# Fitting a helical minibinder to ribosomal RNA small subunit methyltransferase G

This site on the bacterial ribosomal RNA small subunit methyltransferase G posed a problem of mixed chemistry. Aromatic and aliphatic side chains on its helices lay among lysines and glutamines, next to polar strand backbone, so a binder had to cover greasy surface while accommodating the polar groups around it.

Target sequence: MQERELLIIYKEFLKKYNKVLNLTSKNVNLDEIINQSIYIEKFIEKNSKIMDVGSGGGIVGIPLKIIRNDLVVYLIERSQKKSTFLQIVIKKLNLSNIFVINEDYRNLKISEKFDVIIARALGNYHFFIKTLKKFLKEGGKFIIFSDFECEEFKTIKEKIGNLVISILIPLKF

Starting minibinder, 77 residues: QKLSKEDKERKHLKKRKEELEIFRDFLEELREYLKSDDPSGPDGDDENDEPEKQEREFESIRKAAAKIEKELKKALQ

Computed backbone of the complex, before any changes:
């Protein structure tokens, strides 16, 4: 019940301010995208630390945090305006253990390691994987909201309607 | 007949007016965020550079809002 209320508040806030902040793609079905984001929670172990890269309006990381309060979530967003939106939303929803890093992921200098690293609508996934593999914990995985595979990884594909989600697990750590 | 051209201009102006109103609402959300985050405010001193970075972020947003407001004022004159 509280989760449903938080998702409604988040969705209405995003829908309103997307009109001027370009937080997500135009003409998207927010219910569909949020459901796709929530779908991946089954592939995320309890108490996992998660990196959501190119978070935009938080369309993946924030819904996940709402339904899985056990997660620690890092939102990586290079846009100053989008990062400010994320900070305001996190405070408005009173969410804890969720953090915004206003950086280009290519320049990220943090000591944290992650159980799951996630990307949606980012592109250039070979470079993305190569750049961020160093932040992945042993036994960790990438989750990419696109049909993608890479030679050094075991790939599990999941289909949600017309969307393919690719889960990449390193063959060698 | 050439109602289409004037209708397009009216729709465009209405859309920009709506965008300015939403942006103004966002500035109010930002103001509330700044107020509740720390009443003593960021004096920017200090040992912590996060307040200075936040202030730059907020100024960037204020500048974007001012630009849209200026465009709207010109369109209404």
């Amino acid at each position: 019940m509280q989760e449903r209320e938080l998702l409604i508040i988040y969705k209405e806030f995003l829908k309103k301010y997307n009109k001027v902040l370009n937080l997500t793609s135009k003409n998207v079905n927010l219910d569909e995208i949020i459901n796709q984001s929530i779908y991946i929670e089954k592939f995320i172990e309890k108490n996992s630390k998660i990196m959501d890269v190119g978070s935009g309006g938080g369309i993946v990381g924030i819904p996940l945090k709402i339904i899985r309060n056990d997660l620690v979530v890092y939102l990586i967003e290079r846009s100053q305006k989008k990062s400010t939106f994320l900070q305001i939303v996190i405070k408005k929803l009173n969410l804890s253990n969720i953090f915004v890093i206003n950086e280009d992921y290519r320049n990220l200098k943090i000591s944290e390691k992650f159980d799951v690293i996630i990307a949606r609508a980012l592109g250039n996934y070979h470079f993305f994987i190569k750049t961020l593999k160093k932040f992945l914990k042993e036994g960790g995985k990438f989750i990419i909201f696109s049909d993608f595979e890479c030679e050094e990884f075991k790939t599990i594909k999941e289909k949600i309607g017309n969307l393919v989600i690719s889960i990449l697990i390193p063959l060698k750590f | 007949q050439k109602l289409s051209k004037e209708d397009k201009e009216r729709k465009h102006l209405k859309k920009r007016k709506e965008e300015l109103e939403i942006f103004r609402d966002f500035l109010e959300e930002l103001r509330e965020y700044l107020k509740s985050d720390d009443p003593s405010g960021p004096d920017g001193d200090d040992e912590n550079d996060e307040p200075e970075k936040q202030e730059r972020e907020f100024e960037s947003i204020r500048k974007a809002a001012a630009k849209i407001e200026k465009e709207l004022k010109k369109a209404l004159q």

All structures and binding outcomes here were computational estimates, and none was measured. Each mutant was built on and compared with the incumbent, the best design up to that point.

## L30N

Due to L30N, the predicted interaction was undermined. Leucine in the binder's first helix had rested against target I88. Asparagine kept that contact, reached target F13 and hydrogen-bonded to target Y17, but the pose shifted and binder I22 lost target K16 and Y17. The new bond probably could not repay the cost of placing an amide among hydrophobic side chains.

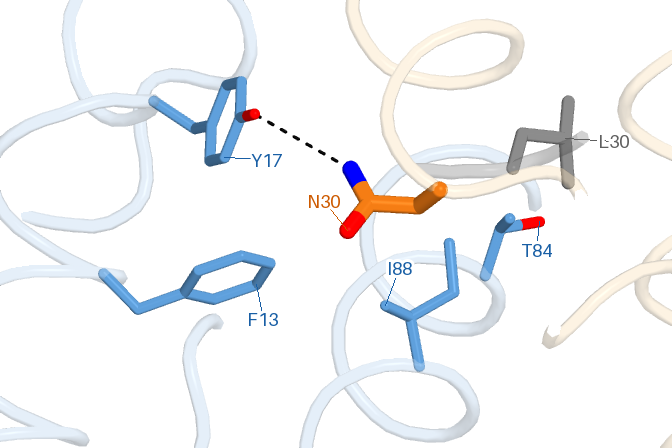
L30N near target F13, Y17, T84 and I88, with the old side chain gray, the new one orange and target residues blue. Only one of the repeated predictions is pictured each time, with dashes for its possible hydrogen bonds; only those that persist from model to model count as bonds in the text.

## D37S

Given D37S, binding was expected to be essentially unaltered. Neither side chain at this binder loop position touched the target consistently. The pose moved, and binder K53 lost its hydrogen bond to the target N102 backbone while binder E57 left target Q80, which suggested that those contacts contributed little. The starting design remained the incumbent.

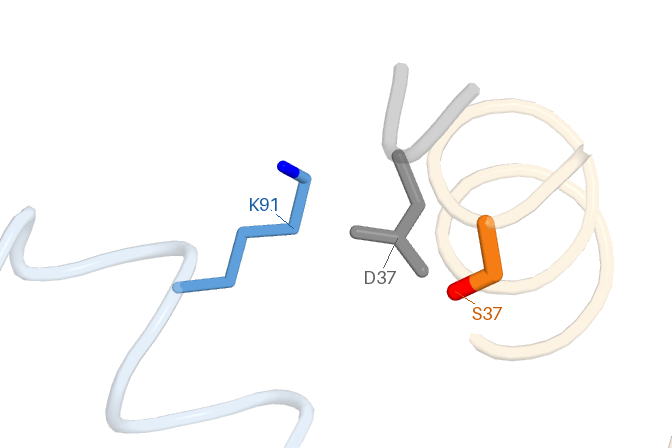
D37S with target K91.

## E19P/F23R/F26Y/E29F

I read E19P/F23R/F26Y/E29F as a large loss for predicted binding. No reliable pose emerged. Binder E19 and F23 had covered target V20, while binder F26 and E29 had met the hydrophobic surface around target I88. Proline could have disrupted the first helix, and arginine put a charge where a nonpolar ring had been, but no single mutation could be blamed.

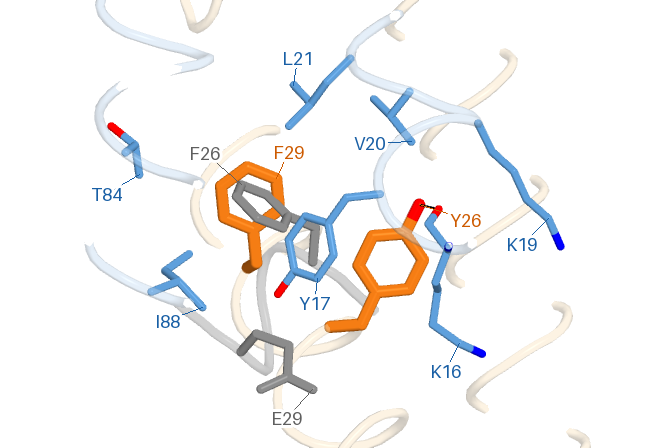
F26Y and E29F with target K16, Y17, K19, V20, L21, T84 and I88.

## E29S/L30F/E57T/F58A

Carrying E29S/L30F/E57T/F58A, the modelled complex appeared far less stable than the incumbent's. Binder E29 and L30 had both touched target I88, binder E57 had met target Q80, and binder F58 had no consistent target contact. Shrinking one neighbor of I88 while enlarging the other may have spoiled the fit, though without a dependable pose this remained conjecture.

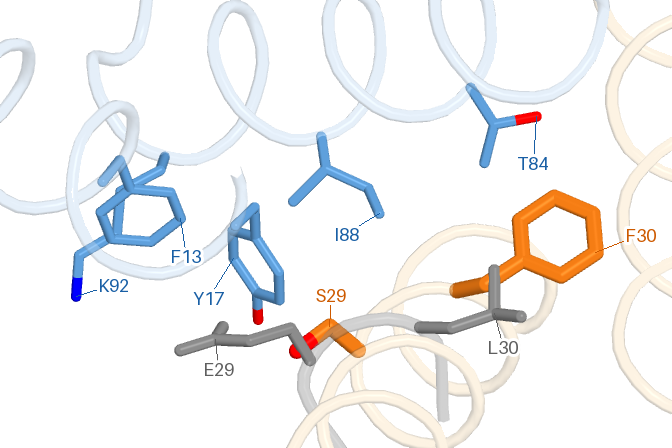
E29S and L30F with target F13, Y17, T84, I88 and K92.

## E29T

As a result of E29T, much predicted affinity was lost. The binder's glutamate had lain against target F13 and I88 and formed a salt bridge with target K92. With threonine, the binder could not be placed with confidence. Charge, reach and helix preference all changed at once, since threonine is neutral, short and branched close to the backbone.

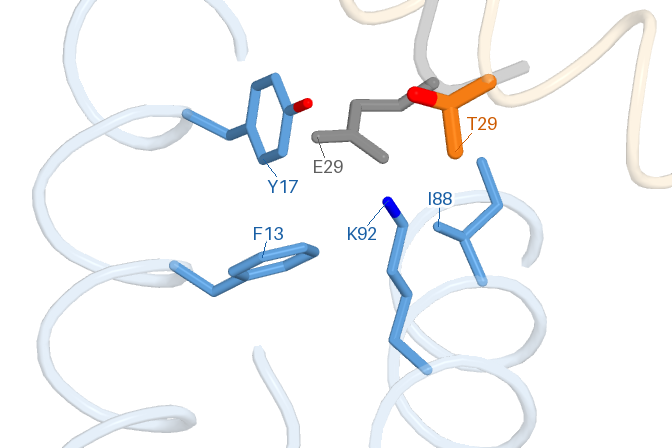
E29T with target F13, Y17, I88 and K92.

## R56S

R56S left the predicted interaction undisturbed. The arginine, in the binder's second helix, had only grazed target Q80, and serine made no lasting contact. Binder K53 again let go of the target N102 backbone without apparent cost. The mutation was not retained.

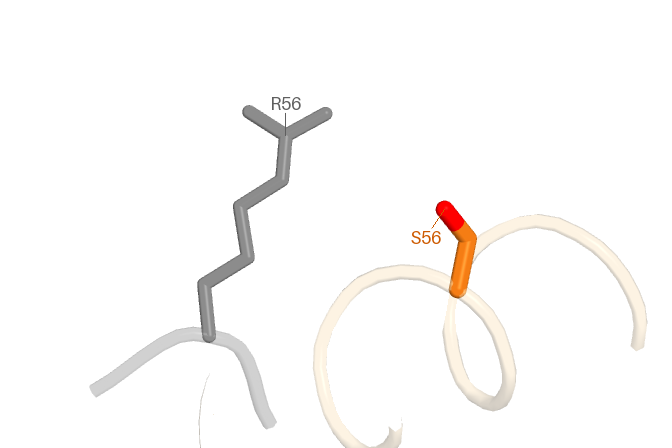
R56S, with the old binder laid onto the new pose and no target residue close enough to draw.

## I22W/E29L/Y33D/R56L

Given I22W/E29L/Y33D/R56L, binding was expected to be greatly diminished. Binder I22 had nestled among target K16, Y17, K19 and V20, and binder Y33 had covered target Q87, I88 and K91. Tryptophan may have been too bulky for the first spot, and aspartate too small and polar for the second. No trustworthy pose was found, and the effects could not be separated from those at positions 29 and 56.

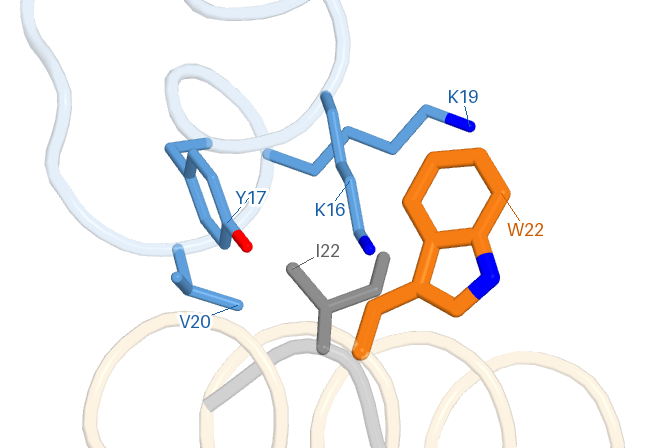
I22W, laid onto the earlier design's pose, with target K16, Y17, K19 and V20.

## E19D/I22T/F26Y/E29Y

To my eye, E19D/I22T/F26Y/E29Y was a severe setback for modelled binding. The mutant had no convincing pose. Shorter side chains at binder 19 and 22 offered less carbon to target V20, while the tyrosines added a hydroxyl at 26 and bulk at 29, both near target I88. Any of these could have contributed.

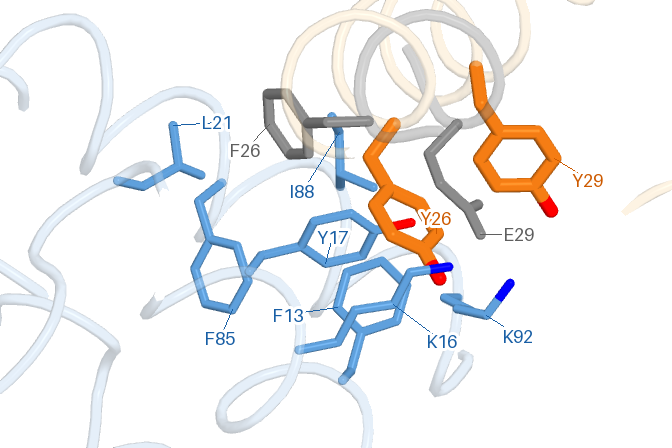
E29Y and F26Y, laid onto the earlier design's pose, with target F13, K16, Y17, L21, F85, I88 and K92.

## F26A

With F26A, the computed complex looked much less stable than the incumbent's. The binder's phenylalanine had sat against target Y17, L21, F85 and I88, bridging two helices, and without it no credible pose remained. Alanine suits a helix well, so the likely cause was the loss of the ring from this hydrophobic cluster.

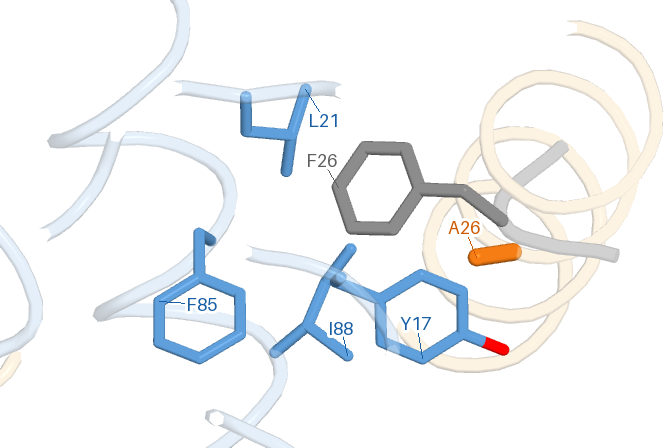
F26A, laid onto the earlier design's pose, with target Y17, L21, F85 and I88.

## E57R

After E57R, predicted affinity was neither gained nor lost. The binder's glutamate had touched target Q80, whereas arginine found no regular partner, and binder K53 lost its bond to the target N102 backbone. Tolerance of a charge reversal implied that this part of the second helix was loosely engaged. The starting design still stood.

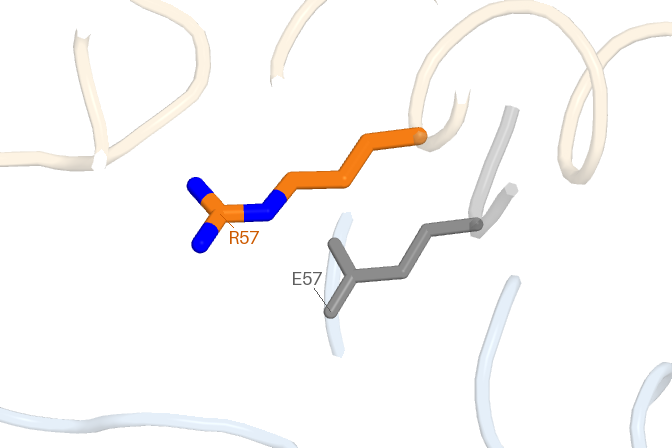
E57R, with the old binder laid onto the new pose and no target residue close enough to draw.

## F23M

Due to F23M, the modelled interaction was reinforced, and this mutant became the incumbent. Methionine lay against target V20 just as phenylalanine had. Binder L30 gained target T84, but binder F26 lost target I88, Y33 lost target Q87, and K53 lost its backbone bond. A flexible chain may have fitted V20 more comfortably than a rigid ring, although the contacts alone did not explain the gain.

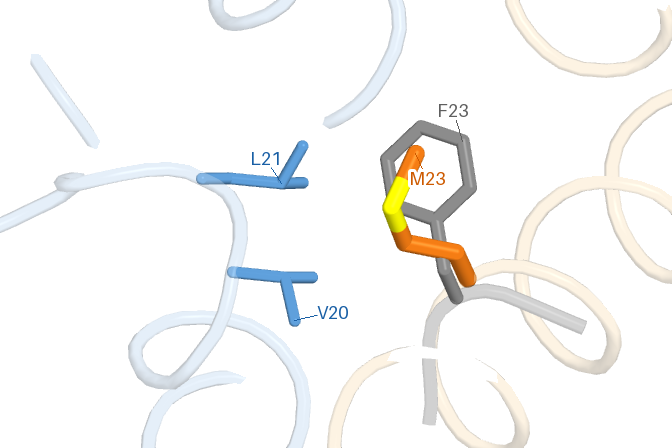
F23M with target V20 and L21.

## L30I

Given L30I, the model expected improved binding, and the mutation joined F23M in the incumbent. Leucine had touched target T84 and I88, while isoleucine touched only T84. Binder F26 and E29 now engaged target I88, and binder Y33 regained target Q87. Isoleucine apparently made room for its neighbors while keeping the nonpolar character that asparagine had given up.

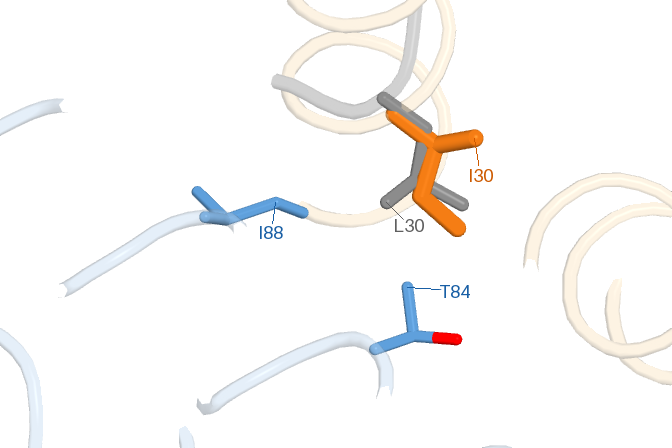
L30I with target T84 and I88.

## F26V/Y33D/P39W/E57T

I took F26V/Y33D/P39W/E57T to be a heavy loss for predicted binding. No pose could be trusted. The binder gave up the rings of F26 and Y33, both on target I88, and also changed E57, then touching target Q87, and the unengaged loop residue P39. The alanine result made F26V a strong suspect, though it was not tested alone.

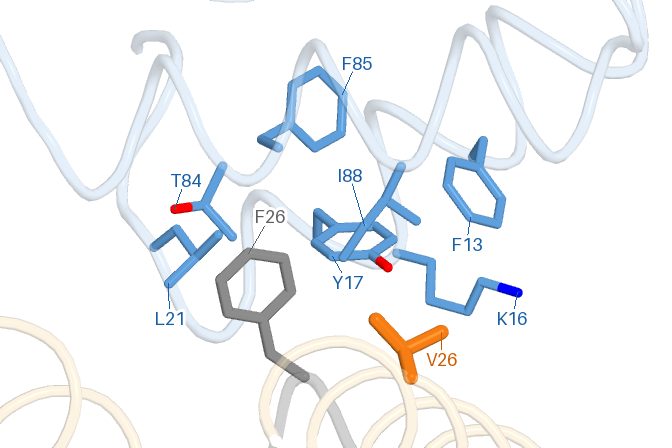
F26V with target F13, K16, Y17, L21, T84, F85 and I88.

## E29L

Carrying E29L, the predicted complex appeared about as stable as the incumbent's. Leucine gave up the salt bridge with target K92, kept target F13 and I88, and added target Y17, while binder K67 reached target K81. Charge was therefore dispensable here, perhaps offset by the extra packing. In hindsight, threonine had more likely suffered from short reach or poor helix preference. The incumbent kept E29.

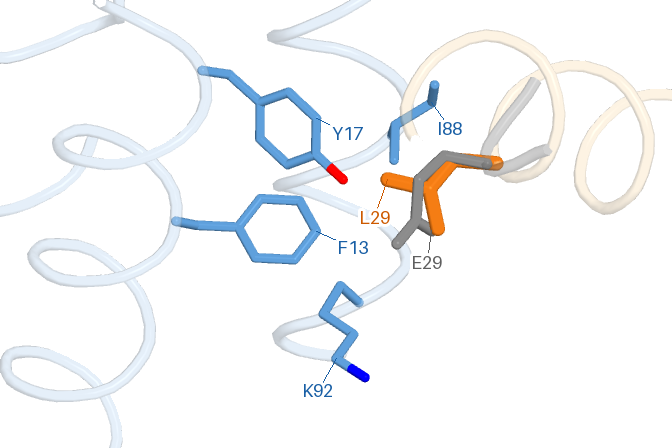
E29L with target F13, Y17, I88 and K92.

## E19Q

With E19Q, predicted affinity neither rose nor fell appreciably, and the mutation was left behind. Glutamine at binder 19 leaned on target V20 as glutamate had. The two are nearly the same shape, so the contact probably did not depend on charge.

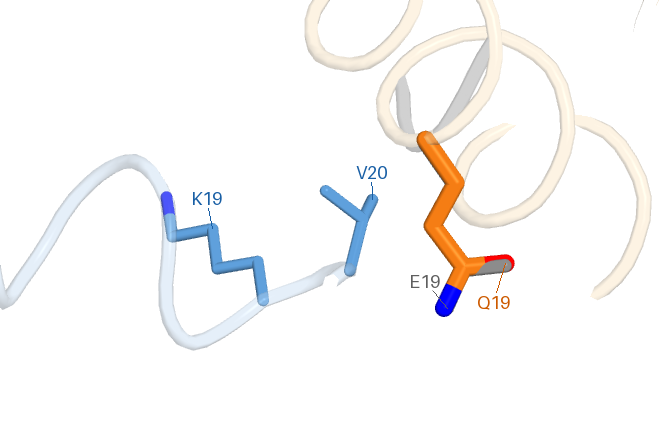
E19Q with target K19 and V20.

## K2I/E29L/D38A/K53Y

K2I/E29L/D38A/K53Y strengthened the predicted interaction, and all four mutations entered the incumbent. Binder positions 2 and 38 had no steady target contact before or after, and L29 again traded the salt bridge for packing on target Y17.

Binder K53 had merely brushed target F99. Tyrosine packed against target V100 and hydrogen-bonded to its backbone and to target Q87, a good match for a ring with a polar tip. Binder M23 also reached target L21, and binder S60 met target N102. Since E29L alone had been neutral, K53Y was the most plausible contributor, but no mutant isolated it.

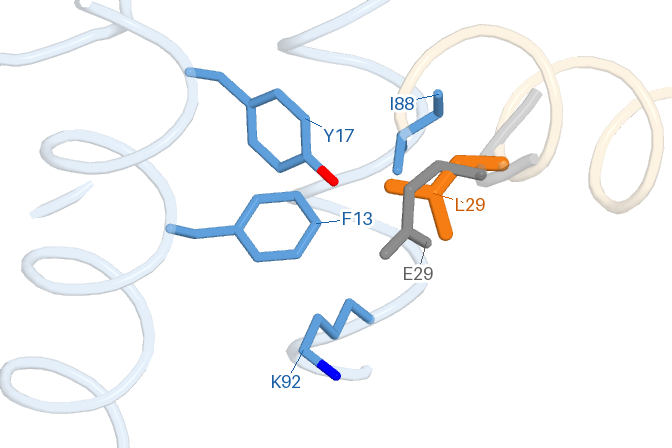
E29L with target F13, Y17, I88 and K92.

## I30M/Y33F/E57S/I61Y

Given I30M/Y33F/E57S/I61Y, the model expected sharply diminished binding. Binder M30 kept target T84, but F33 held only target Q87, losing I88 and K91. S57 lacked the glutamate's hydrogen bond to the target N102 backbone. Binder Y61 kept target T84 and Q87, added S83 and hydrogen-bonded to Q87, while binder Y53 lost both its hydrogen bonds. The larger residue at 61 may have competed with Y53 for Q87, though the causes could not be disentangled.

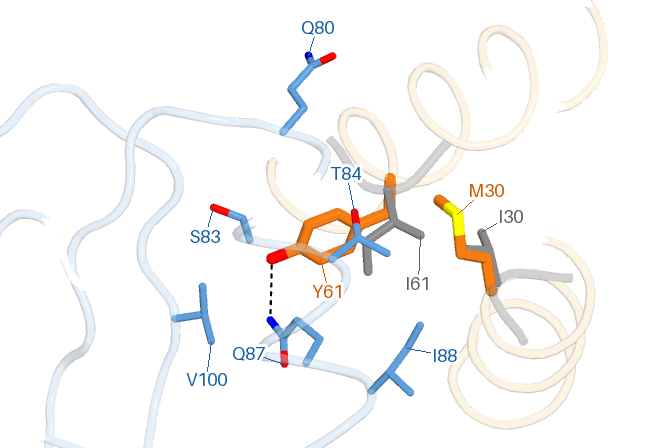
I61Y and I30M with target Q80, S83, T84, Q87, I88 and V100.

## The final design and what the target wants

The best design overall carried K2I/F23M/E29L/L30I/D38A/K53Y. Its interface was modelled with confidence, and its predicted binding was far better than the starting design's.

Final sequence: QILSKEDKERKHLKKRKEELEIMRDFLELIREYLKSDAPSGPDGDDENDEPEYQEREFESIRKAAAKIEKELKKALQ

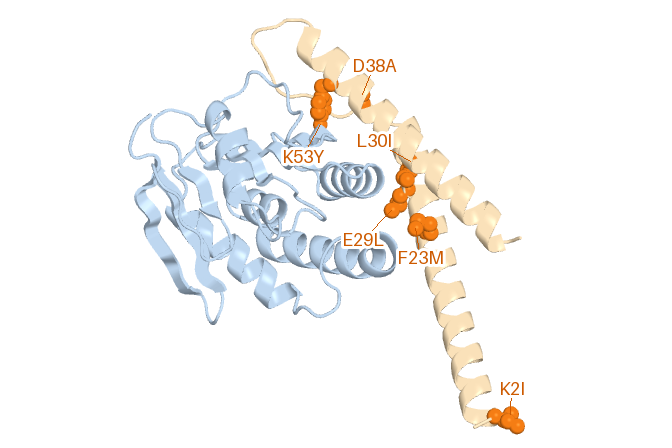
The final complex, with the target pale blue, the binder pale orange and side chains that differ from the start as orange spheres.

The predictions favored a hydrophobic face on the binder's first helix, centered on phenylalanine at 26 against target Y17, L21, T84, F85 and I88. They preferred methionine at 23 over target V20 and L21, and isoleucine at 30 against target T84. Position 29 accepted glutamate or leucine, both able to reach target F13 and I88. Binder I22 and Y33 flanked this core with broad contacts, although neither was mutated alone.

On the second helix, the favored design used Y53 to link target Q87 with the V100 backbone, E57 to bond to the target N102 backbone, and I61 to cover target T84 and Q87. Salt bridges lined the rim, including binder D25 to target K16 and binder E71 to target K81. Single changes at binder 19, 37, 56 and 57 made little predicted difference, though all preceded Y53.

The predictions argued against removing the ring at 26, placing threonine at 29 or putting asparagine at 30. Every mutant that changed several residues of the first helix's binding face at once fared far worse, so the models favored modest changes of shape around an intact F26.